Substitutions in a minibinder against an archaeal (Fe-S)-binding protein

The target is an (Fe-S)-binding protein from Candidatus Verstraetearchaeota archaeon.

Target sequence: MSLREMSKEKIYRDSRKCIRCGYCVYVCPSWIAHGRREPYSPRARSILAALALENPGDTELLLMSLDTIYSCNTCKRCYLECPTGVNVADMVIYVRHFLVNALAEKGKL

Starting binder sequence: SILLLAKATLEAAKALAKDSEEVEEIIKAVDAIVKAADKDGDKGIKKYSAKEIYKLFKKVQDLAEKDDENADALMKLAETATMLIYMRLKLQ

Predicted complex (target, then binder):
Amino acid sequence: MSLREMSKEKIYRDSRKCIRCGYCVYVCPSWIAHGRREPYSPRARSILAALALENPGDTELLLMSLDTIYSCNTCKRCYLECPTGVNVADMVIYVRHFLVNALAEKGKL
Amino acid sequence: SILLLAKATLEAAKALAKDSEEVEEIIKAVDAIVKAADKDGDKGIKKYSAKEIYKLFKKVQDLAEKDDENADALMKLAETATMLIYMRLKLQ
């Protein structure tokens, strides 16, 4: 899937599909490895992905999102468990590209 | 670890790459950074600044706009570069 096929609109649509059921959280290897803390969950990643895209000028939000976004192994285990089909791995890949560009524009590299 | 993900993503890029001198040169540059990080850890990746790795990322993005045949390989290279940038930023 190309970067252009994954768009801001698709990420917003996917984040709105989340019914906050939590099924994805218990299967996330990174969530387990980080002490089962919510900021390292697939739910947190989908929320921060949308927030970062909505607030590209908020440098503090972008910097704060790095660990949550980059803690993802992109294994898609959460996608397999998601009843509404939220693909957090693809969202994370797109937002990683967005974050490096946005931080470069702010002189934070 | 994110280095293991970067290594696997780079191998996917190598497997997807079509015959192109520009793509091959980028793969070599990214591979050198991954190998330095793999061999020497923090010291290895610190041989490259985040800005230097970002320049490779931009080359990948620019080439992806004009090389449709290598779009999948270039996407994997871009993903690899973002992981290396993140790793390097954590050391600043």
């Amino acid at each position: 899937m190309s970067l252009r096929e994954m768009s801001k609109e698709k990420i917003y649509r996917d984040s709105r599909k989340c019914i906050r059921c939590g099924y994805c959280v218990y299967v996330c290897p990174s969530w387990i490895a980080h002490g089962r803390r919510e900021p390292y969950s697939p739910r947190a990643r989908s929320i921060l992905a949308a927030l970062a895209l909505e607030n590209p000028g908020d440098t503090e939000l972008l910097l704060m999102s790095l660990d949550t976004i980059y803690s993802c192994n992109t294994c898609k285990r959460c996608y397999l468990e998601c009843p509404t089909g939220v693909n957090v791995a693809d969202m994370v890949i797109y937002v990683r590209h967005f974050l490096v560009n946005a931080l470069a524009e702010k002189g934070k590299l | 670890s994110i280095l293991l993900l970067a290594k696997a993503t780079l191998e996917a890029a190598k497997a997807l790459a079509k015959d192109s001198e520009e793509v091959e040169e980028i793969i070599k540059a990214v591979d050198a950074i991954v190998k330095a990080a793999d061999k020497d850890g923090d010291k290895g990746i610190k041989k490259y600044s985040a800005k230097e790795i970002y320049k490779l990322f931009k080359k990948v993005q620019d080439l992806a706009e004009k090389d449709d045949e290598n779009a999948d390989a270039l996407m994997k290279l871009a993903e690899t570069a973002t992981m290396l940038i993140y790793m390097r930023l954590k050391l600043q």

All structures here are computed, so every effect on binding is a prediction and not a measurement.

The first variant makes the substitution L5→Q in helix 1 of the starting binder, and it is predicted to bind better. Leucine only rests against target N73. Glutamine keeps that contact and adds hydrogen bonds to N73 and to the backbone of target C72, while binder M75 picks up target M6. The likely benefit is that an amide can pair with polar groups that a hydrocarbon leaves unsatisfied. This variant becomes the template, the best design so far and the one on which the next substitution is made.

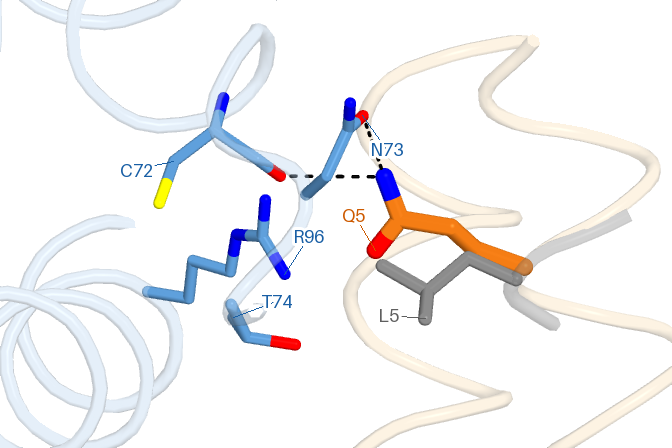
Binder L5→Q beside target C72, N73, T74 and R96, with the old side chain in gray, the new one in orange and the target residues in blue. Each close-up shows one of several predicted models, with close polar atoms joined by dashes; the description keeps to bonds found in a majority of the models.

Shortening the same side chain with Q5→N leaves predicted binding about the same. Asparagine still hydrogen bonds to target N73, but loses the close packing there and the bond to the C72 backbone. Elsewhere, binder Q61 gains a hydrogen bond to target H97. Both amides bond to N73 and leucine does not, which suggests that this polar pairing matters more than reach. The template keeps Q5.

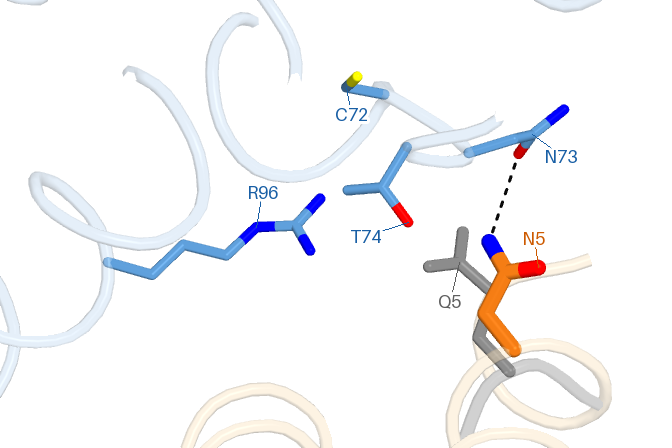
Binder Q5→N with target C72, N73, T74 and R96.

K43→E reverses a charge in binder helix 3, and the variant is predicted to bind about as well as the template. Neither lysine nor glutamate has a lasting contact with the target, which probably explains why the sign of the charge matters so little. K43 stays.

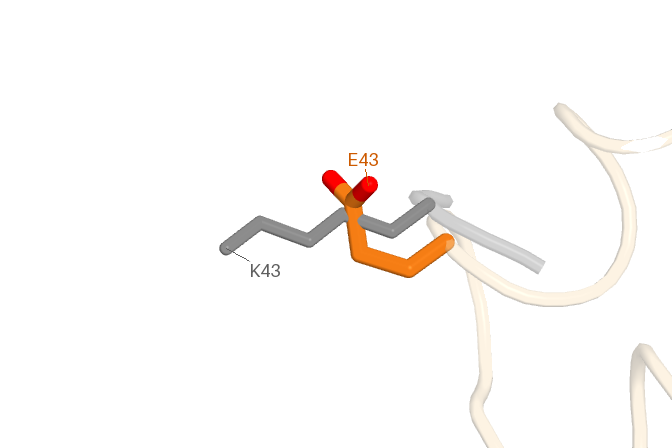
Binder K43→E, with no target residue near enough to draw.

With L74→V in binder helix 5, the prediction is essentially unchanged. Leucine only grazes target L3, as does the smaller valine, so there seems to be little packing to lose at this position. Binder T82 and Y86 ease away from target Y70 and D67, respectively, at no evident cost. The template retains L74.

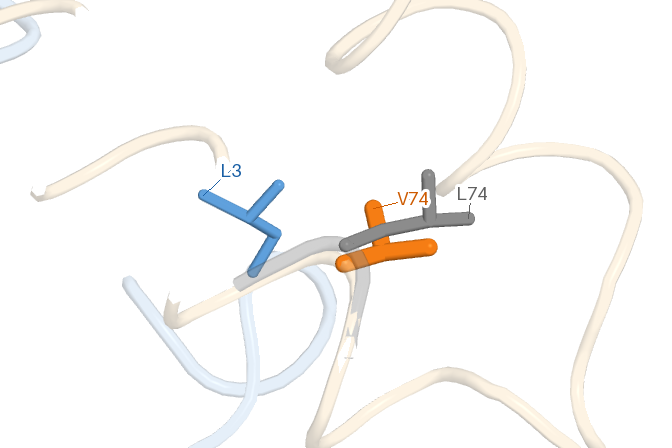
Binder L74→V near target L3.

The next variant carries A50→D in binder helix 4 and is predicted to bind more weakly. Alanine lies against target L109, and aspartate does too. The contact survives, but it now puts a carboxylate beside a hydrophobic side chain, where the charge probably loses some water without finding a partner. A new hydrogen bond from binder Q61 to target N101 does not make up the difference, and the substitution is dropped.

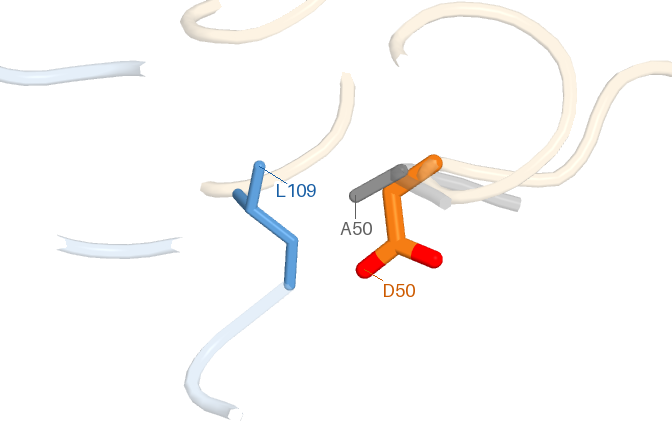
Binder A50→D beside target L109.

Y86→F, in binder helix 5, is predicted to bind worse. The tyrosine ring sits against target L66, D67 and Y70, and the residue hydrogen bonds to D67. Phenylalanine preserves the ring contacts but has no hydroxyl, and the bond disappears. A plausible reading is that this partly acidic patch prefers a ring with a polar tip to a wholly nonpolar one. Y86 remains in the template.

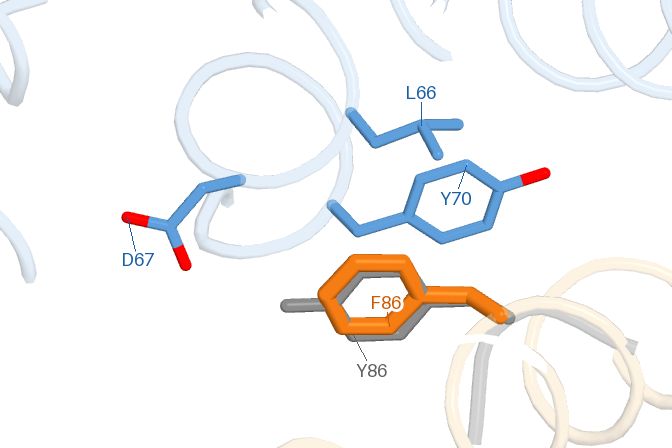
Binder Y86→F among target L66, D67 and Y70.

Exchanging isomers with I85→L, also in helix 5, makes no clear difference to predicted binding. Either side chain meets target V100, so this hydrophobic contact appears to tolerate a change in branching. Binder Q61 gains a hydrogen bond to target N101, while binder K51 loses target L109 and binder M75 loses target L3 and M6. I85 is kept.

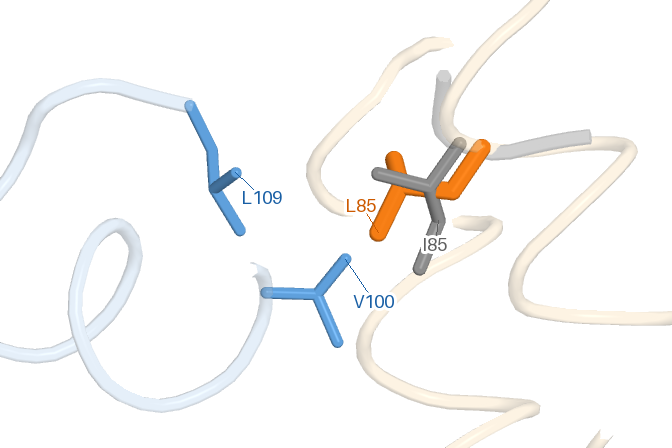
Binder I85→L with target V100 and L109.

A50→G removes a methyl group from binder helix 4, and predicted binding stays level. Glycine hardly reaches target L109, and the neighboring binder K51 loses its contact there, but binder I85 now meets L109 and may compensate. Set beside the aspartate result, this suggests that the methyl group is dispensable and that the earlier penalty comes from adding a larger, charged group. The template keeps A50.

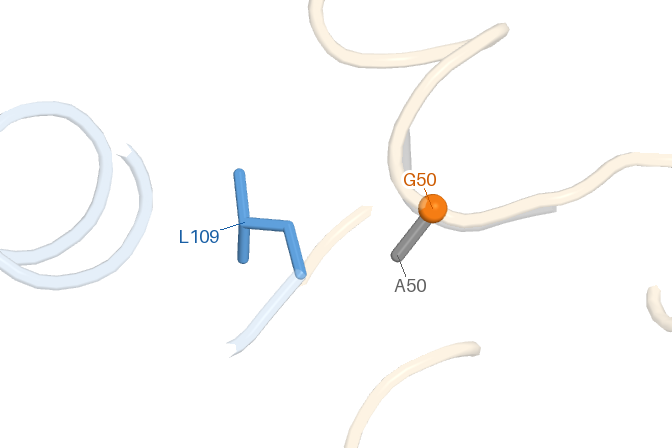
Binder A50→G beside target L109.

The variant with M83→F in binder helix 5 is predicted to bind much like the template. Methionine touches target Y70, and the larger ring reaches both Y70 and target R96. At the same time, binder Q5 loses its hydrogen bond to the target C72 backbone and its packing with target N73. The gain and the loss may offset each other, and the substitution is not carried forward.

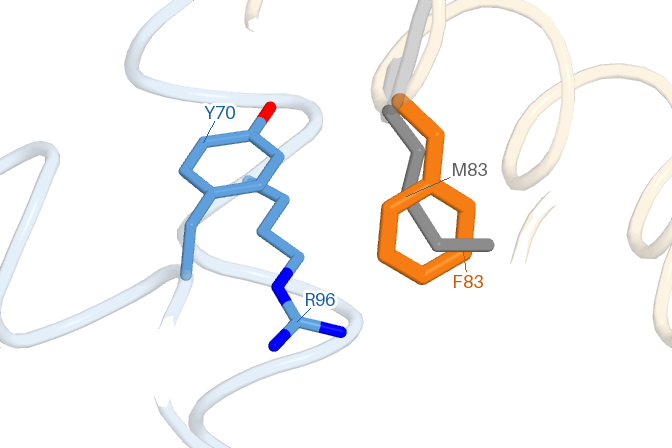
Binder M83→F with target Y70 and R96.

L74→F puts an aromatic ring in binder helix 5, with little effect on predicted binding. Where leucine brushes target L3, phenylalanine makes no persistent target contact at all. Neither a smaller nor a larger hydrophobic residue helps, so position 74 appears peripheral to the interface. It remains leucine.

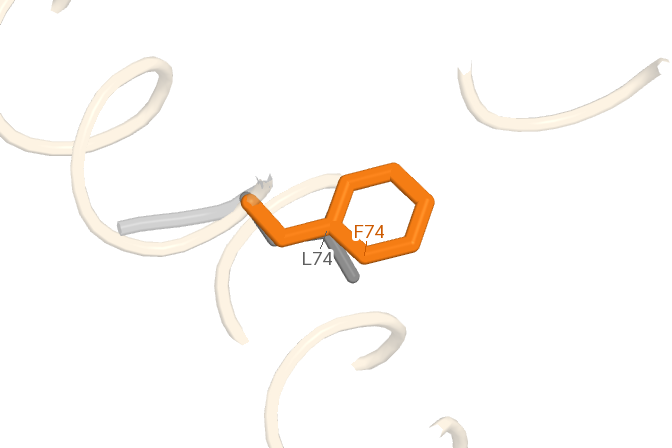
Binder L74→F, with no target residue within drawing range.

For F57→M in binder helix 4, predicted binding is comparable to the template's. Phenylalanine spans target H97 and V100, whereas methionine holds only V100. Binder Q61 gains a hydrogen bond to H97, which may help cover the loss. A flexible hydrophobic side chain seems able to stand in for the ring but offers no advantage, so F57 stays.

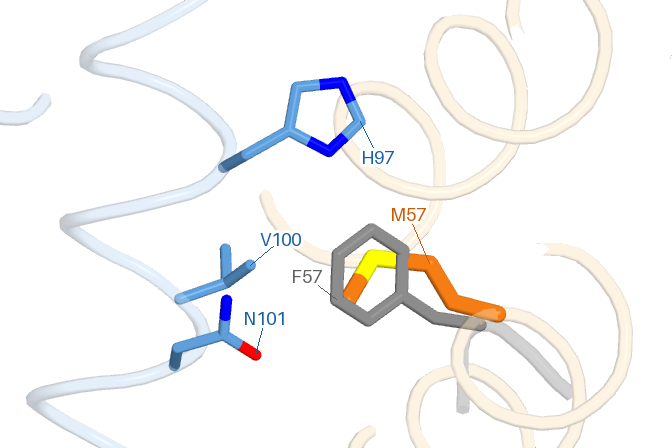
Binder F57→M facing target H97, V100 and N101.

M83→Q brings a polar side chain of similar length into binder helix 5, and the prediction hardly moves. Methionine's contact with target Y70 gives way to a glancing approach to Y70 and target R96, and binder Q5 loosens against target N73. With methionine, phenylalanine and glutamine all faring alike, position 83 probably contributes little. M83 is retained.

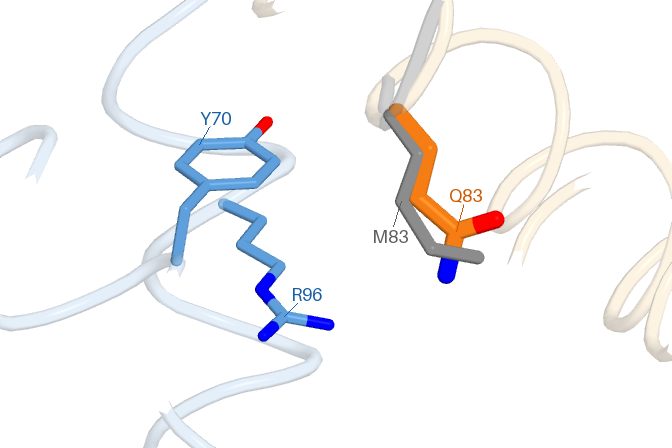
Binder M83→Q near target Y70 and R96.

Removing a positive charge from binder helix 4 with K66→Q is predicted to leave binding as it is. Neither residue engages the target consistently. Binder M75 loses target M6, as it does in several other neutral variants, so that contact looks unimportant. The template keeps K66.

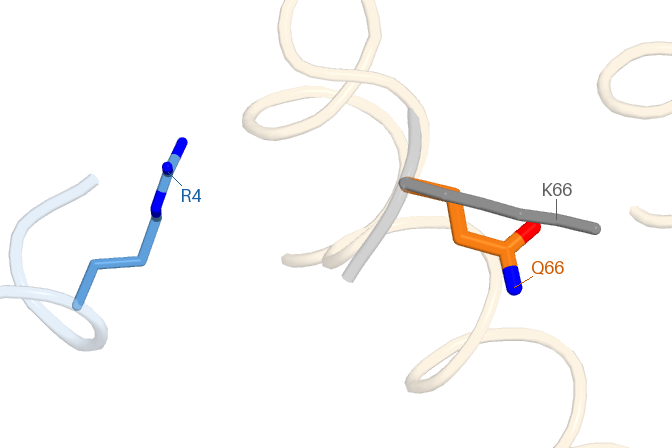
Binder K66→Q with target R4.

E65→K reverses the adjacent charge in helix 4, and the variant is predicted to bind neither better nor worse. Although E65 forms a salt bridge with target R4 in the starting model, it only skims R4 in the template. K65 makes a hydrogen bond to R4 that involves the backbone and so needs no particular side-chain charge. The tolerance of this reversal argues against an important charge pair at position 65. E65 stays.

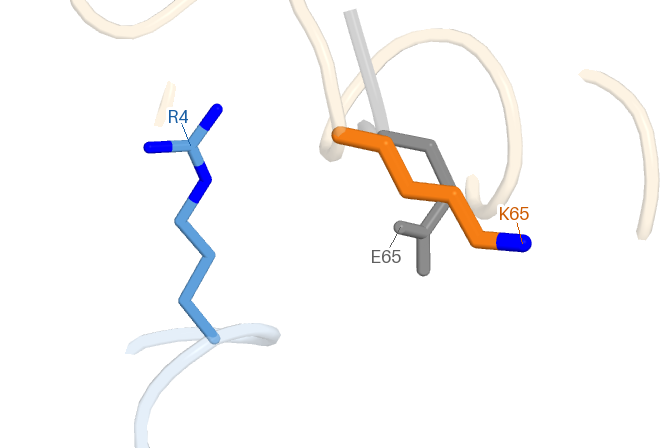
Binder E65→K beside target R4.

With I2→L in binder helix 1, the variant is predicted to bind more tightly. Both isomers lie against target Y70, and no new contact appears. In fact, binder M75 loses target M6, binder T82 loses its packing with Y70, and binder Y86 loses its hydrogen bond to target D67. The contacts do not explain the gain, though leucine's greater preference for helices could play a part. The result also shows that the bond to D67 is not indispensable, so its loss may not fully account for Y86→F. This variant, carrying L2 and Q5, becomes the template.

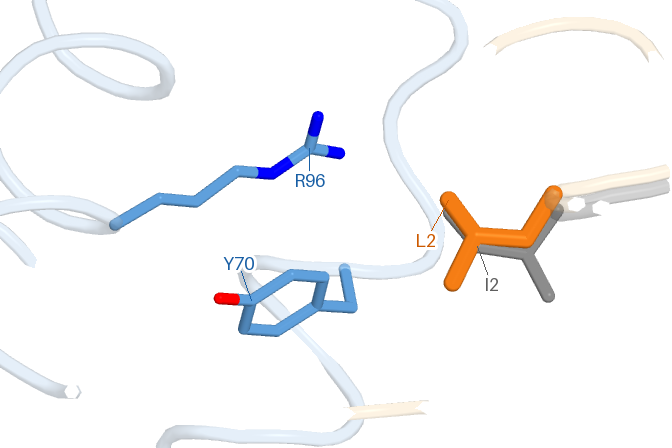
Binder I2→L with target Y70 and R96.

The same exchange in binder helix 3, I45→L, gives a variant that is predicted to bind worse than the new template. Neither residue is in steady contact with the target, and binder A64 and A78 actually gain contact with target L3, so the interface offers no clear cause. The altered branching might disturb packing within the binder itself. I45 is kept.

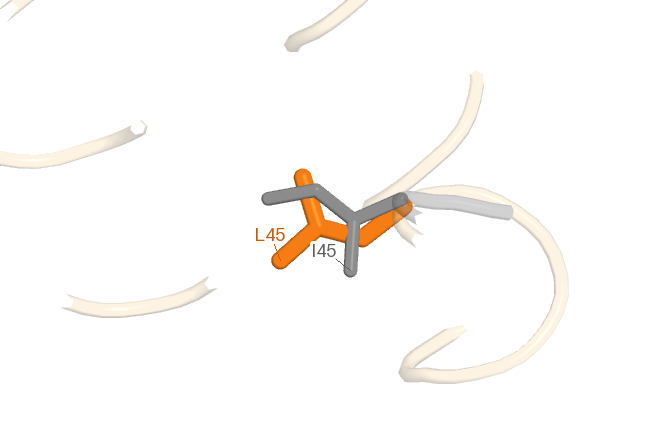
Binder I45→L, with no target residue close enough to show.

F57→N places a small amide in binder helix 4 and is predicted to bind more weakly. Phenylalanine covers target H97 and V100, but asparagine loses H97 and scarcely reaches V100. The backbone hydrogen bond between binder A64 and target R4 also goes. Since methionine holds V100 and is tolerated, the likely requirement is a hydrophobic side chain long enough to cover that valine. The substitution is dropped.

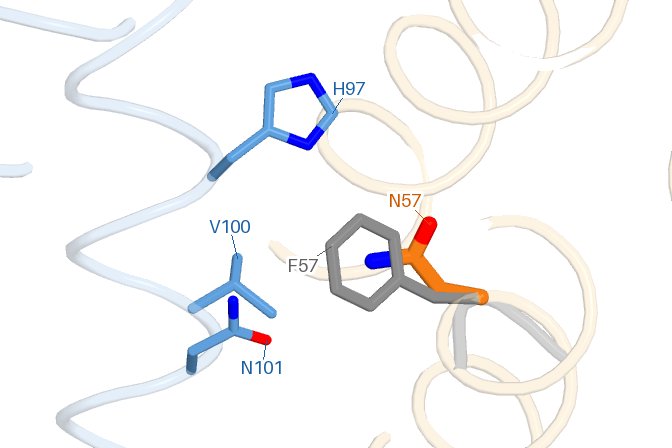
Binder F57→N facing target H97, V100 and N101.

The best design overall combines I2→L and L5→Q. It is predicted to bind far better than the starting design, and its interface is modeled with confidence.

Final binder sequence: SLLLQAKATLEAAKALAKDSEEVEEIIKAVDAIVKAADKDGDKGIKKYSAKEIYKLFKKVQDLAEKDDENADALMKLAETATMLIYMRLKLQ

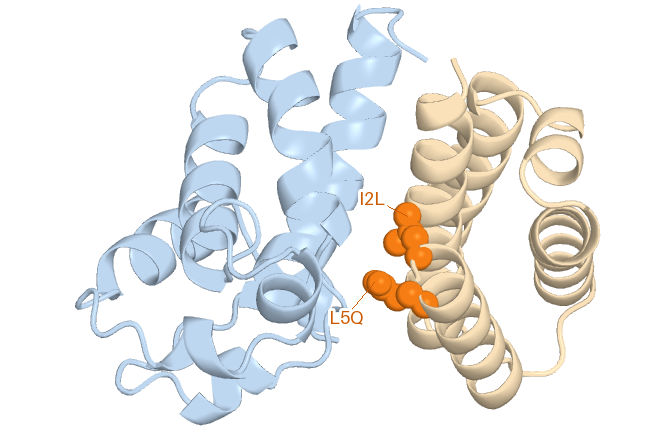
The whole final complex, with the target in pale blue, the binder in pale orange and the changed side chains, L2 and Q5, as orange spheres.

Against this target, the predictions favor a binder that covers the hydrophobic surface around target V100 and L109 and offers polar groups to the loop from target C72 to T74. In binder helix 1, that means leucine over isoleucine at position 2, against target Y70, and an amide at position 5. In the final model, Q5 lies against target N73 and hydrogen bonds to target T74, R96 and the C72 backbone. In helices 4 and 5, the predictions favor a small, uncharged residue at position 50 beside target L109, sizable hydrophobic residues at 57 and 85 over target V100, and tyrosine at 86 against target L66 and Y70.

Other parts of the modeled interface are untested by substitution. Binder Y54 hydrogen bonds to target N101 and touches target A104 and L109, binder T82 sits among target Y70, R96, H97 and V100, binder L89 meets target L109, and binder D68 forms a salt bridge with target R4. The substitutions tried at binder positions 43, 65, 66, 74 and 83 make little predicted difference. The predictions argue against aspartate at 50, a short polar residue at 57, removal of the hydroxyl at 86, and leucine in place of I45, even though that residue makes no lasting contact with the target.